Side-chain substitutions in an antibody Fv against the acetolactate synthase small subunit

The target is the small subunit of acetolactate synthase from Bacillota, or possibly one domain of it. The site consists mostly of strands and loops, with charged and aromatic side chains lying close together.

Target sequence: MEKKLLCRVDSGLETLIRVVGLLKRKRFNVKGVNMEEISNSSFSNLEIVLKDELNFGIEQAINQMEKLVNVYDVREVN

Starting Fv: VH: QITLKESGPTLVKPTQTLTLTCTFSGFPFTSSNLSISWIRQPPGKALEWLASIYANDKKVYNPSLKSRLTVTKDTSKNQVVLTMTNMDPVDTATYYCARAYFLYFDYWGQGTLVTVSS VL: DIQMTQSPSSLSTSVGDRVTITCRASQDIQGVLAWYQQKPGKAPKLLIYDASKLQSGVASRFSGSGSGTDFTFTISSLQPEDVATYFCQQAYGYPLTFGQGTKLEIK

This is the structural model for those sequences.
Amino acid sequence: MEKKLLCRVDSGLETLIRVVGLLKRKRFNVKGVNMEEISNSSFSNLEIVLKDELNFGIEQAINQMEKLVNVYDVREVN
Amino acid sequence: QITLKESGPTLVKPTQTLTLTCTFSGFPFTSSNLSISWIRQPPGKALEWLASIYANDKKVYNPSLKSRLTVTKDTSKNQVVLTMTNMDPVDTATYYCARAYFLYFDYWGQGTLVTVSS
Amino acid sequence: DIQMTQSPSSLSTSVGDRVTITCRASQDIQGVLAWYQQKPGKAPKLLIYDASKLQSGVASRFSGSGSGTDFTFTISSLQPEDVATYFCQQAYGYPLTFGQGTKLEIK
């Protein structure tokens, strides 16, 4: 039902806006967003919680997000 | 078949600069979910991550060593190069290059032992 | 830095026994943890990623569990070829860090 994504983002807020805009445009059901800076790096950990009604929506979200500039290591987590 | 192989000197004197080359093959190095990384292991001790480089040339360094490390790549040759300055006997270790997928190291080279001594 | 502490540091047990190794992170790493096997003179081999997911080609007797700061690696029935040192690794923060290792031997 709910699925969680984790990725690394560079350029923090600018990239967050890009990610959220993509997910909204593609009509993903976003239930939560959390981003925290990683000490000693330019990266932030970005966590996205999706409600996946069709069981394959998270794979499509990953495919879309991994193409974005400054988004790295997009994966589903538990 | 995915392979990585480290090459470079096995003996370095204190204060010298170490240059190691990782030659890899068997996968496209284009995804933002992949990086090539350098990890070292002193004899009998834990692994220590040194640096990573992504296909788009984004570089990440271990903060404790970043002033001594440079990582570069040559995509046309499928090579990643690590340079580490001012070598000291405590830097004696086996140096590995590895492919990171989501920052987990799924393929490793065989490693090369670098000894730092007078 | 995120410290990864393994327990025990060494373990000696019999073929067919269940083996349990633990790894504790100094802060919440949200399940972003891997387990590796390393035999003497060889590079590490990835066994488990994301705390509990089995890497392709890895025997099903290996498993992982845990979340937050406390993680467990299990071999359900020890085989002779499982003699090795086992490491955990976190990939949540920088620097990427490894546990000090658990040396597994057969009695």

All structures here are computer models, and effects on binding are predicted from them rather than measured. Numbering runs sequentially along each chain, not by an antibody scheme. Binder residues are marked VH or VL, and unmarked residues are the target's.

Problem: VH Asn56, in CDR-H2, lies against Tyr72 and hydrogen bonds to it. What does changing VH Asn56 to Met do?

Solution: Predicted binding is essentially unchanged, and the starting Fv remains the parent sequence. Methionine only grazes Tyr72, which suggests that the hydrogen bond is dispensable.

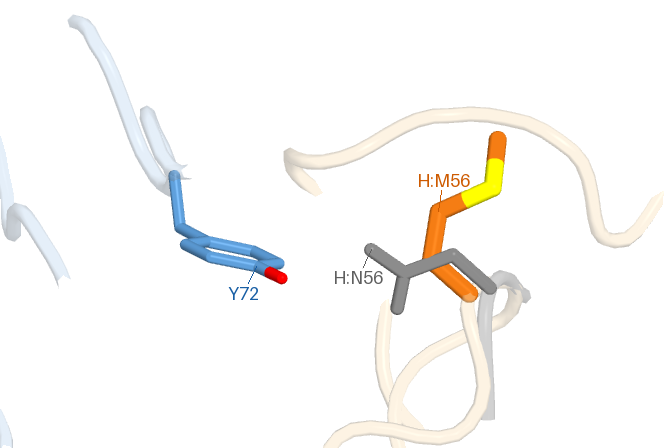
VH Asn56 to Met beside Tyr72, with the old side chain gray, the new one orange and the target blue. The close-ups each come from a single predicted structure, whose polar contacts are dashed; the description keeps to bonds found in a majority of the models.

Problem: VH Lys58, in CDR-H2, forms a salt bridge with Asp10, hydrogen bonds to Ser42 and rests against Phe43 and Tyr72. How does VH Lys58 to Tyr fare?

Solution: The mutant ranks worse. It cannot be placed reliably on the target, so losing the positive charge near Asp10 is only a possible cause.

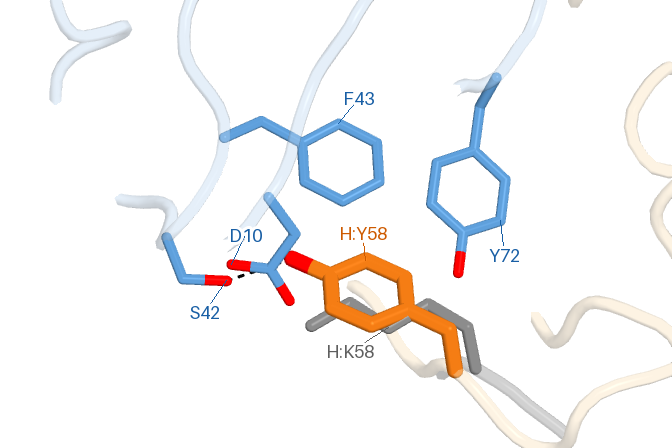
VH Lys58 to Tyr, with Asp10, Ser42, Phe43 and Tyr72.

Problem: VH Leu34, in CDR-H1, makes no consistent contact with the target. Does VH Leu34 to Glu matter?

Solution: The mutant ranks about the same and is not kept. Glutamate also finds no lasting partner, probably because this position lies outside the interface.

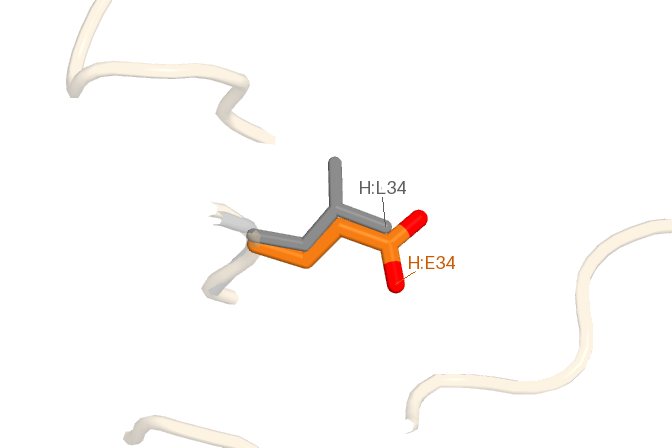
VH Leu34 to Glu, with no target residue near enough to draw.

Problem: VL Tyr94, in CDR-L3, sits against Ile38, Ser41 and Phe43. What follows from VL Tyr94 to Lys?

Solution: Predicted binding is greatly reduced, and no dependable pose emerges. A flexible, charged chain is probably a poor replacement for a ring on this largely nonpolar patch.

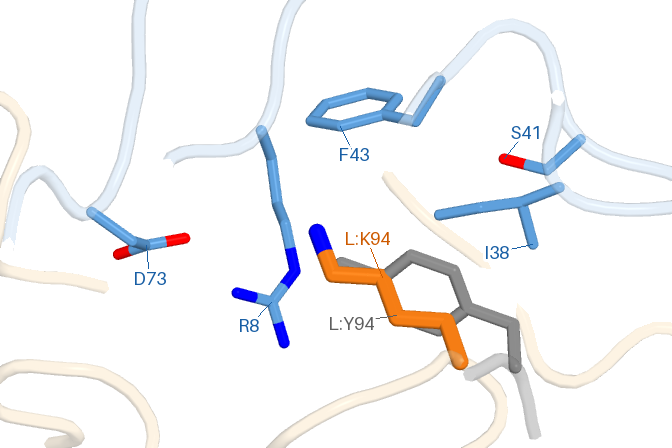
VL Tyr94 to Lys, with Arg8, Ile38, Ser41, Phe43 and Asp73.

Problem: VH Leu103, in CDR-H3, presses against Asp73. What is the effect of VH Leu103 to Asn?

Solution: Predicted binding stays level, and the parent sequence stands. Asparagine just brushes Arg8 and Asp73, while VH Tyr54 gains contact with Phe43 and VL Tyr94 with Arg8. These gains may merely offset the lost packing.

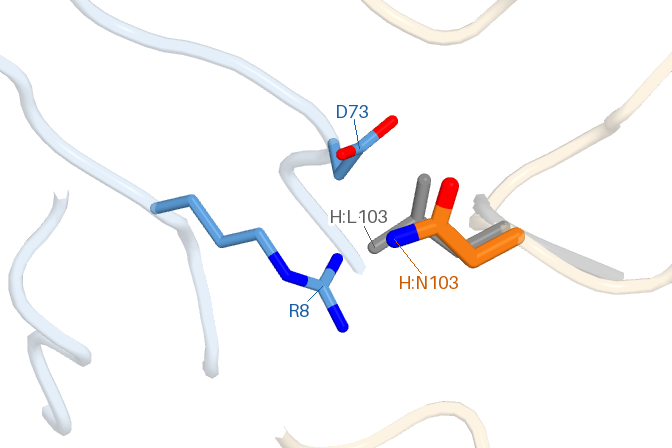
VH Leu103 to Asn, with Arg8 and Asp73.

Problem: The same leucine against Asp73 can lose its side chain altogether. How does VH Leu103 to Gly compare?

Solution: This mutant is predicted to bind more tightly and becomes the parent sequence. Its contacts match those of the asparagine mutant, including the gains at Phe43 and Arg8, so they do not explain the difference. Glycine's small size or backbone freedom may let the loop settle more easily.

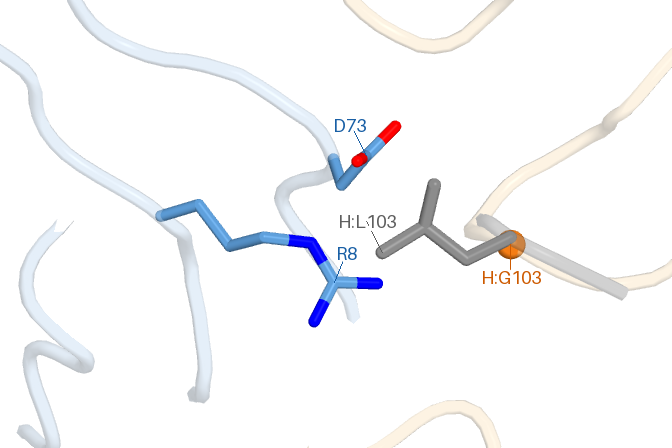
VH Leu103 to Gly, with Arg8 and Asp73.

Problem: In this parent sequence, VL Gln30 of CDR-L1 hydrogen bonds to Glu47. What happens with VL Gln30 to Ala?

Solution: Predicted binding is about the same, so glutamine stays. Alanine loses the bond and only skims Asn78. The bond may be worth little because water can satisfy the same groups.

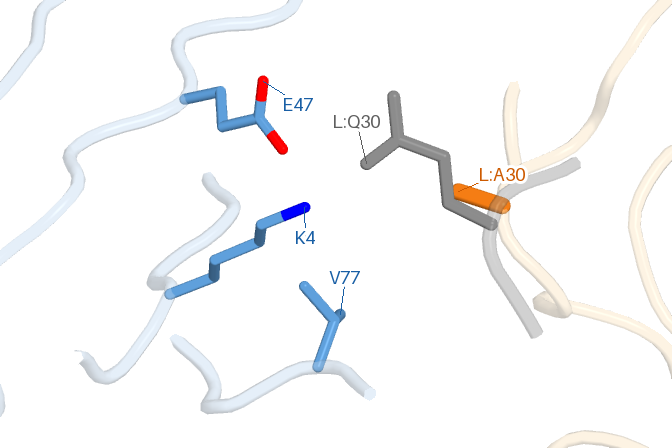
VL Gln30 to Ala, with Lys4, Glu47 and Val77.

Problem: VH Tyr54, in CDR-H2, contacts Phe43, Tyr72 and Asp73 and hydrogen bonds to Asp73. Where does VH Tyr54 to Asn rank?

Solution: It ranks alongside the parent sequence and is not carried forward. The pose shifts, leaving asparagine in faint contact with Glu66. VH Ser32 loses contacts with Glu66, Tyr72 and Asp73, but VH Lys58 gains hydrogen bonds to the backbone of Glu66, Leu68 and Val71, which may compensate.

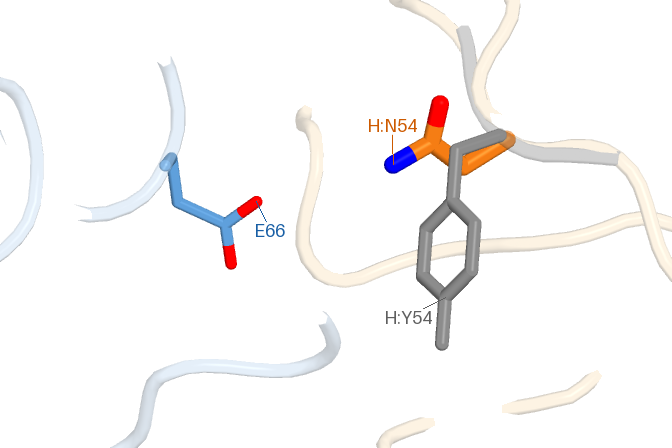
VH Tyr54 to Asn near Glu66, with the old binder laid onto the new pose.

Problem: VH Asn56 still touches and hydrogen bonds to Tyr72. What does VH Asn56 to Tyr do?

Solution: The mutant is expected to be a weaker binder. The new ring holds no stable contact with the target. Since methionine gives up the hydrogen bond without a penalty, the likelier problem is accommodating a bulky, rigid ring.

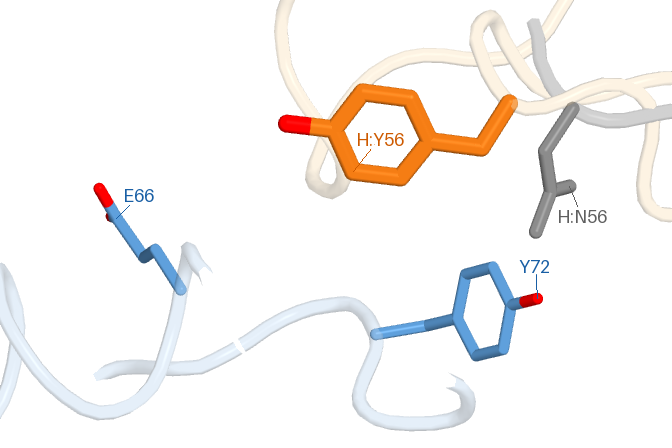
VH Asn56 to Tyr, with Glu66 and Tyr72.

Problem: VH Phe102, in CDR-H3, lies along Asp73, Val74 and Arg75. How does VH Phe102 to Met fare?

Solution: Predicted binding is effectively unchanged, and the substitution is set aside. Methionine keeps the packing with Asp73 and Arg75, and its backbone hydrogen bonds to Arg75, perhaps balancing the lost Val74 contact.

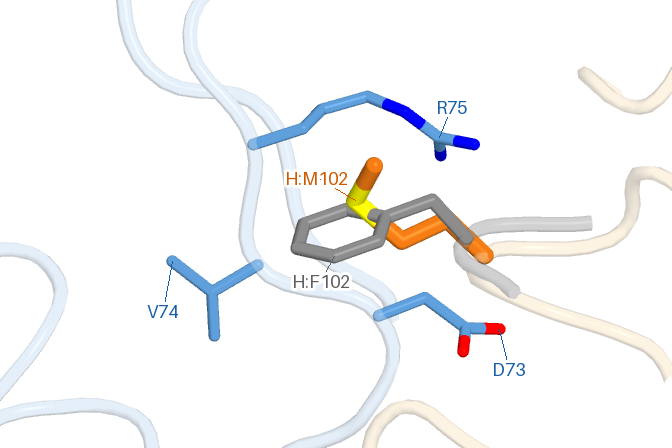
VH Phe102 to Met, with Asp73, Val74 and Arg75.

Problem: VH Tyr54 meets Phe43, Tyr72 and Asp73, with a hydrogen bond to the last. What comes of VH Tyr54 to Phe, which removes only the hydroxyl?

Solution: Predicted binding is reduced. The ring still meets Phe43 and Tyr72 but loses Asp73, and a new hydrogen bond from VH Tyr104 to Arg75 does not make up for it. The hydroxyl appears to matter in this pose, whereas the asparagine mutant may escape the cost by shifting.

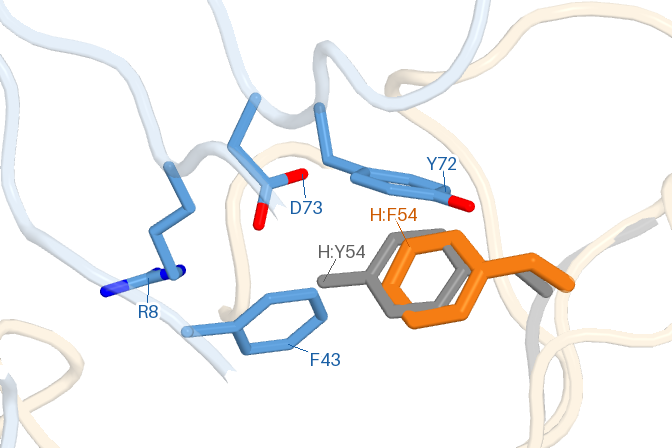
VH Tyr54 to Phe, with Arg8, Phe43, Tyr72 and Asp73.

Problem: VH Lys58 still pairs with Asp10, bonds to Ser42 and touches Phe43 and Tyr72. What does VH Lys58 to Tyr do with VH Gly103 present?

Solution: The mutant is predicted to bind more weakly. Tyrosine reaches all four residues but cannot form the salt bridge, which points to charge as the missing feature. Elsewhere, VL Tyr92 gains a hydrogen bond to Glu47, while VH Ser32 loses its bond to the Glu66 backbone and VH Asn33 its packing with Asp73.

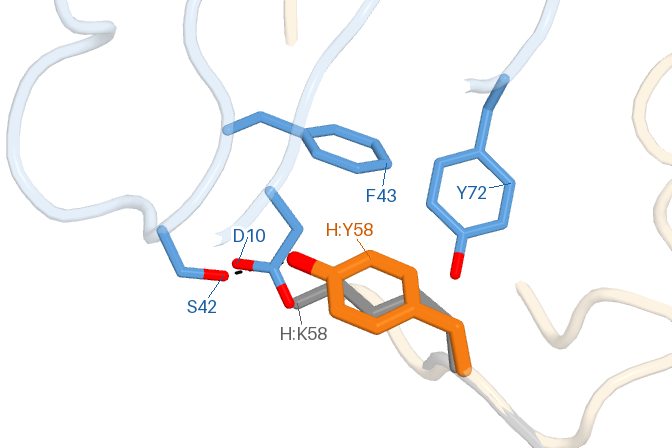
VH Lys58 to Tyr, with Asp10, Ser42, Phe43 and Tyr72.

Problem: VH Gly103 makes only glancing contact with Arg8 and Asp73. What is the effect of VH Gly103 to Tyr?

Solution: By the model, this mutant is less likely to bind. Tyrosine packs against Arg8, Asp73 and Arg75 and hydrogen bonds to Arg75, but VH Tyr54 loses Phe43. Bulk here may add local contacts at the expense of the neighboring fit.

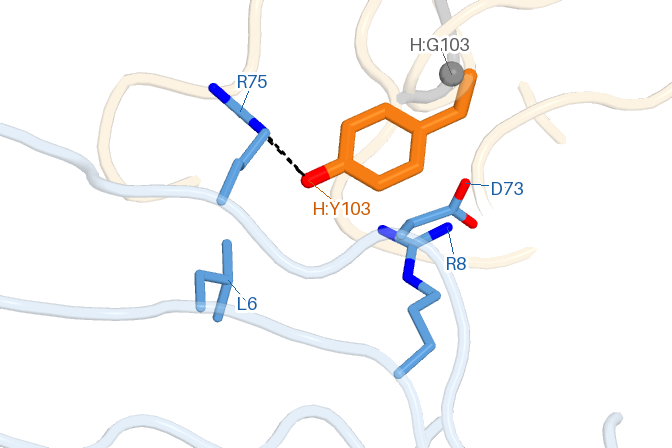
VH Gly103 to Tyr, with Leu6, Arg8, Asp73 and Arg75.

Problem: VH Asn56 offers Tyr72 a neutral amide for packing and hydrogen bonding. How does VH Asn56 to Asp compare?

Solution: Predicted binding is improved, and the substitution joins VH Gly103 in the parent sequence. Aspartate keeps both interactions with Tyr72. VL Gln30 gains a hydrogen bond to Lys4, and VH Asn33 loses its packing with Asp73. A carboxylate of similar shape may accept the tyrosine's hydrogen bond better, though the contacts alone do not settle this.

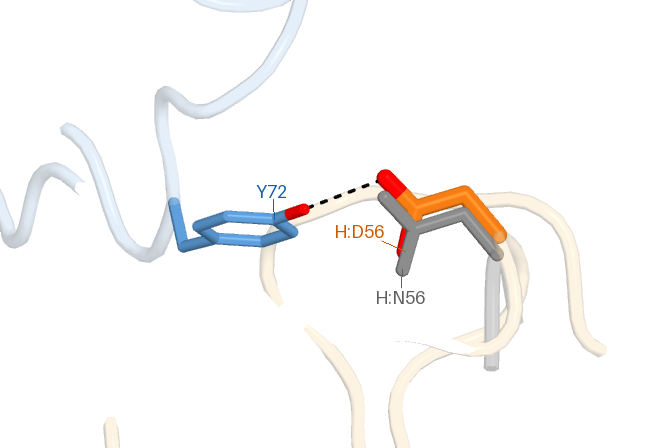
VH Asn56 to Asp, with Tyr72.

Problem: VH Phe102 lies along Asp73, Val74 and Arg75, and its backbone now hydrogen bonds to Arg8. What follows from VH Phe102 to Ile?

Solution: The mutant is expected to be a stronger binder and becomes the parent sequence. Isoleucine contacts Asp73 and Arg75, and its backbone bonds to Arg75. Hydrogen bonds appear between VH Ser32 and the Val71 backbone and between VL Tyr94 and Arg8. VH Asn33 regains its Asp73 packing, while VL Gln30 loses Lys4. Methionine makes the same local contacts without benefit, though in an earlier parent sequence, so isoleucine's compact, branched shape may help its neighbors fit.

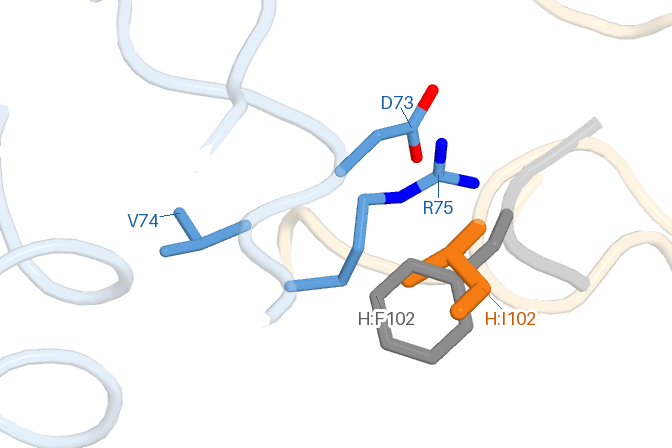
VH Phe102 to Ile, with Asp73, Val74 and Arg75.

The best design overall combines VH Asn56 to Asp, VH Phe102 to Ile and VH Leu103 to Gly. It ranks far better than the starting Fv, and its interface is predicted with confidence.

Final Fv: VH: QITLKESGPTLVKPTQTLTLTCTFSGFPFTSSNLSISWIRQPPGKALEWLASIYADDKKVYNPSLKSRLTVTKDTSKNQVVLTMTNMDPVDTATYYCARAYIGYFDYWGQGTLVTVSS VL: DIQMTQSPSSLSTSVGDRVTITCRASQDIQGVLAWYQQKPGKAPKLLIYDASKLQSGVASRFSGSGSGTDFTFTISSLQPEDVATYFCQQAYGYPLTFGQGTKLEIK

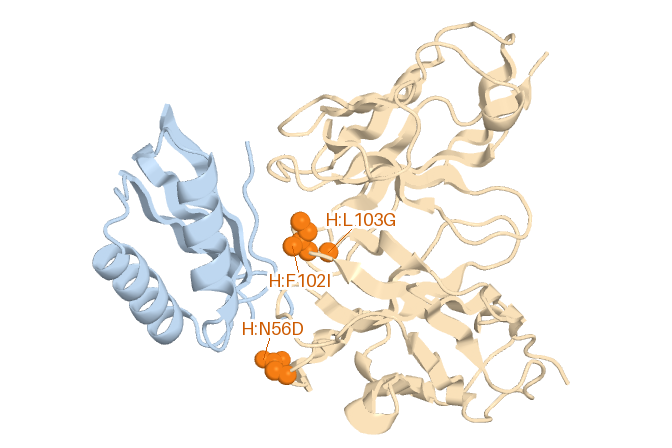
The final complex, with the target pale blue, the binder pale orange and the substituted side chains as orange spheres.

The predictions favor a binder that holds the loop from Val71 to Arg75, with VH Ser32 and VH Asn33 hydrogen bonding to its backbone, while the backbones of VL Ala91 and VL Tyr92 engage Arg8. These four positions are not varied, so their roles rest on modelled contacts alone.

Among the varied positions, the predictions favor VL Tyr94 against Ile38 and Phe43, VH Tyr54 with its hydroxyl at Asp73, and a short acceptor, VH Asp56, at Tyr72. They also favor positive VH Lys58 near Asp10, although the final model shows packing there without the salt bridge. In CDR-H3 they prefer branched, nonpolar VH Ile102 beside tiny VH Gly103. They disfavor phenylalanine at VH position 54, tyrosine at VH positions 56, 58 and 103, and above all lysine at VL position 94.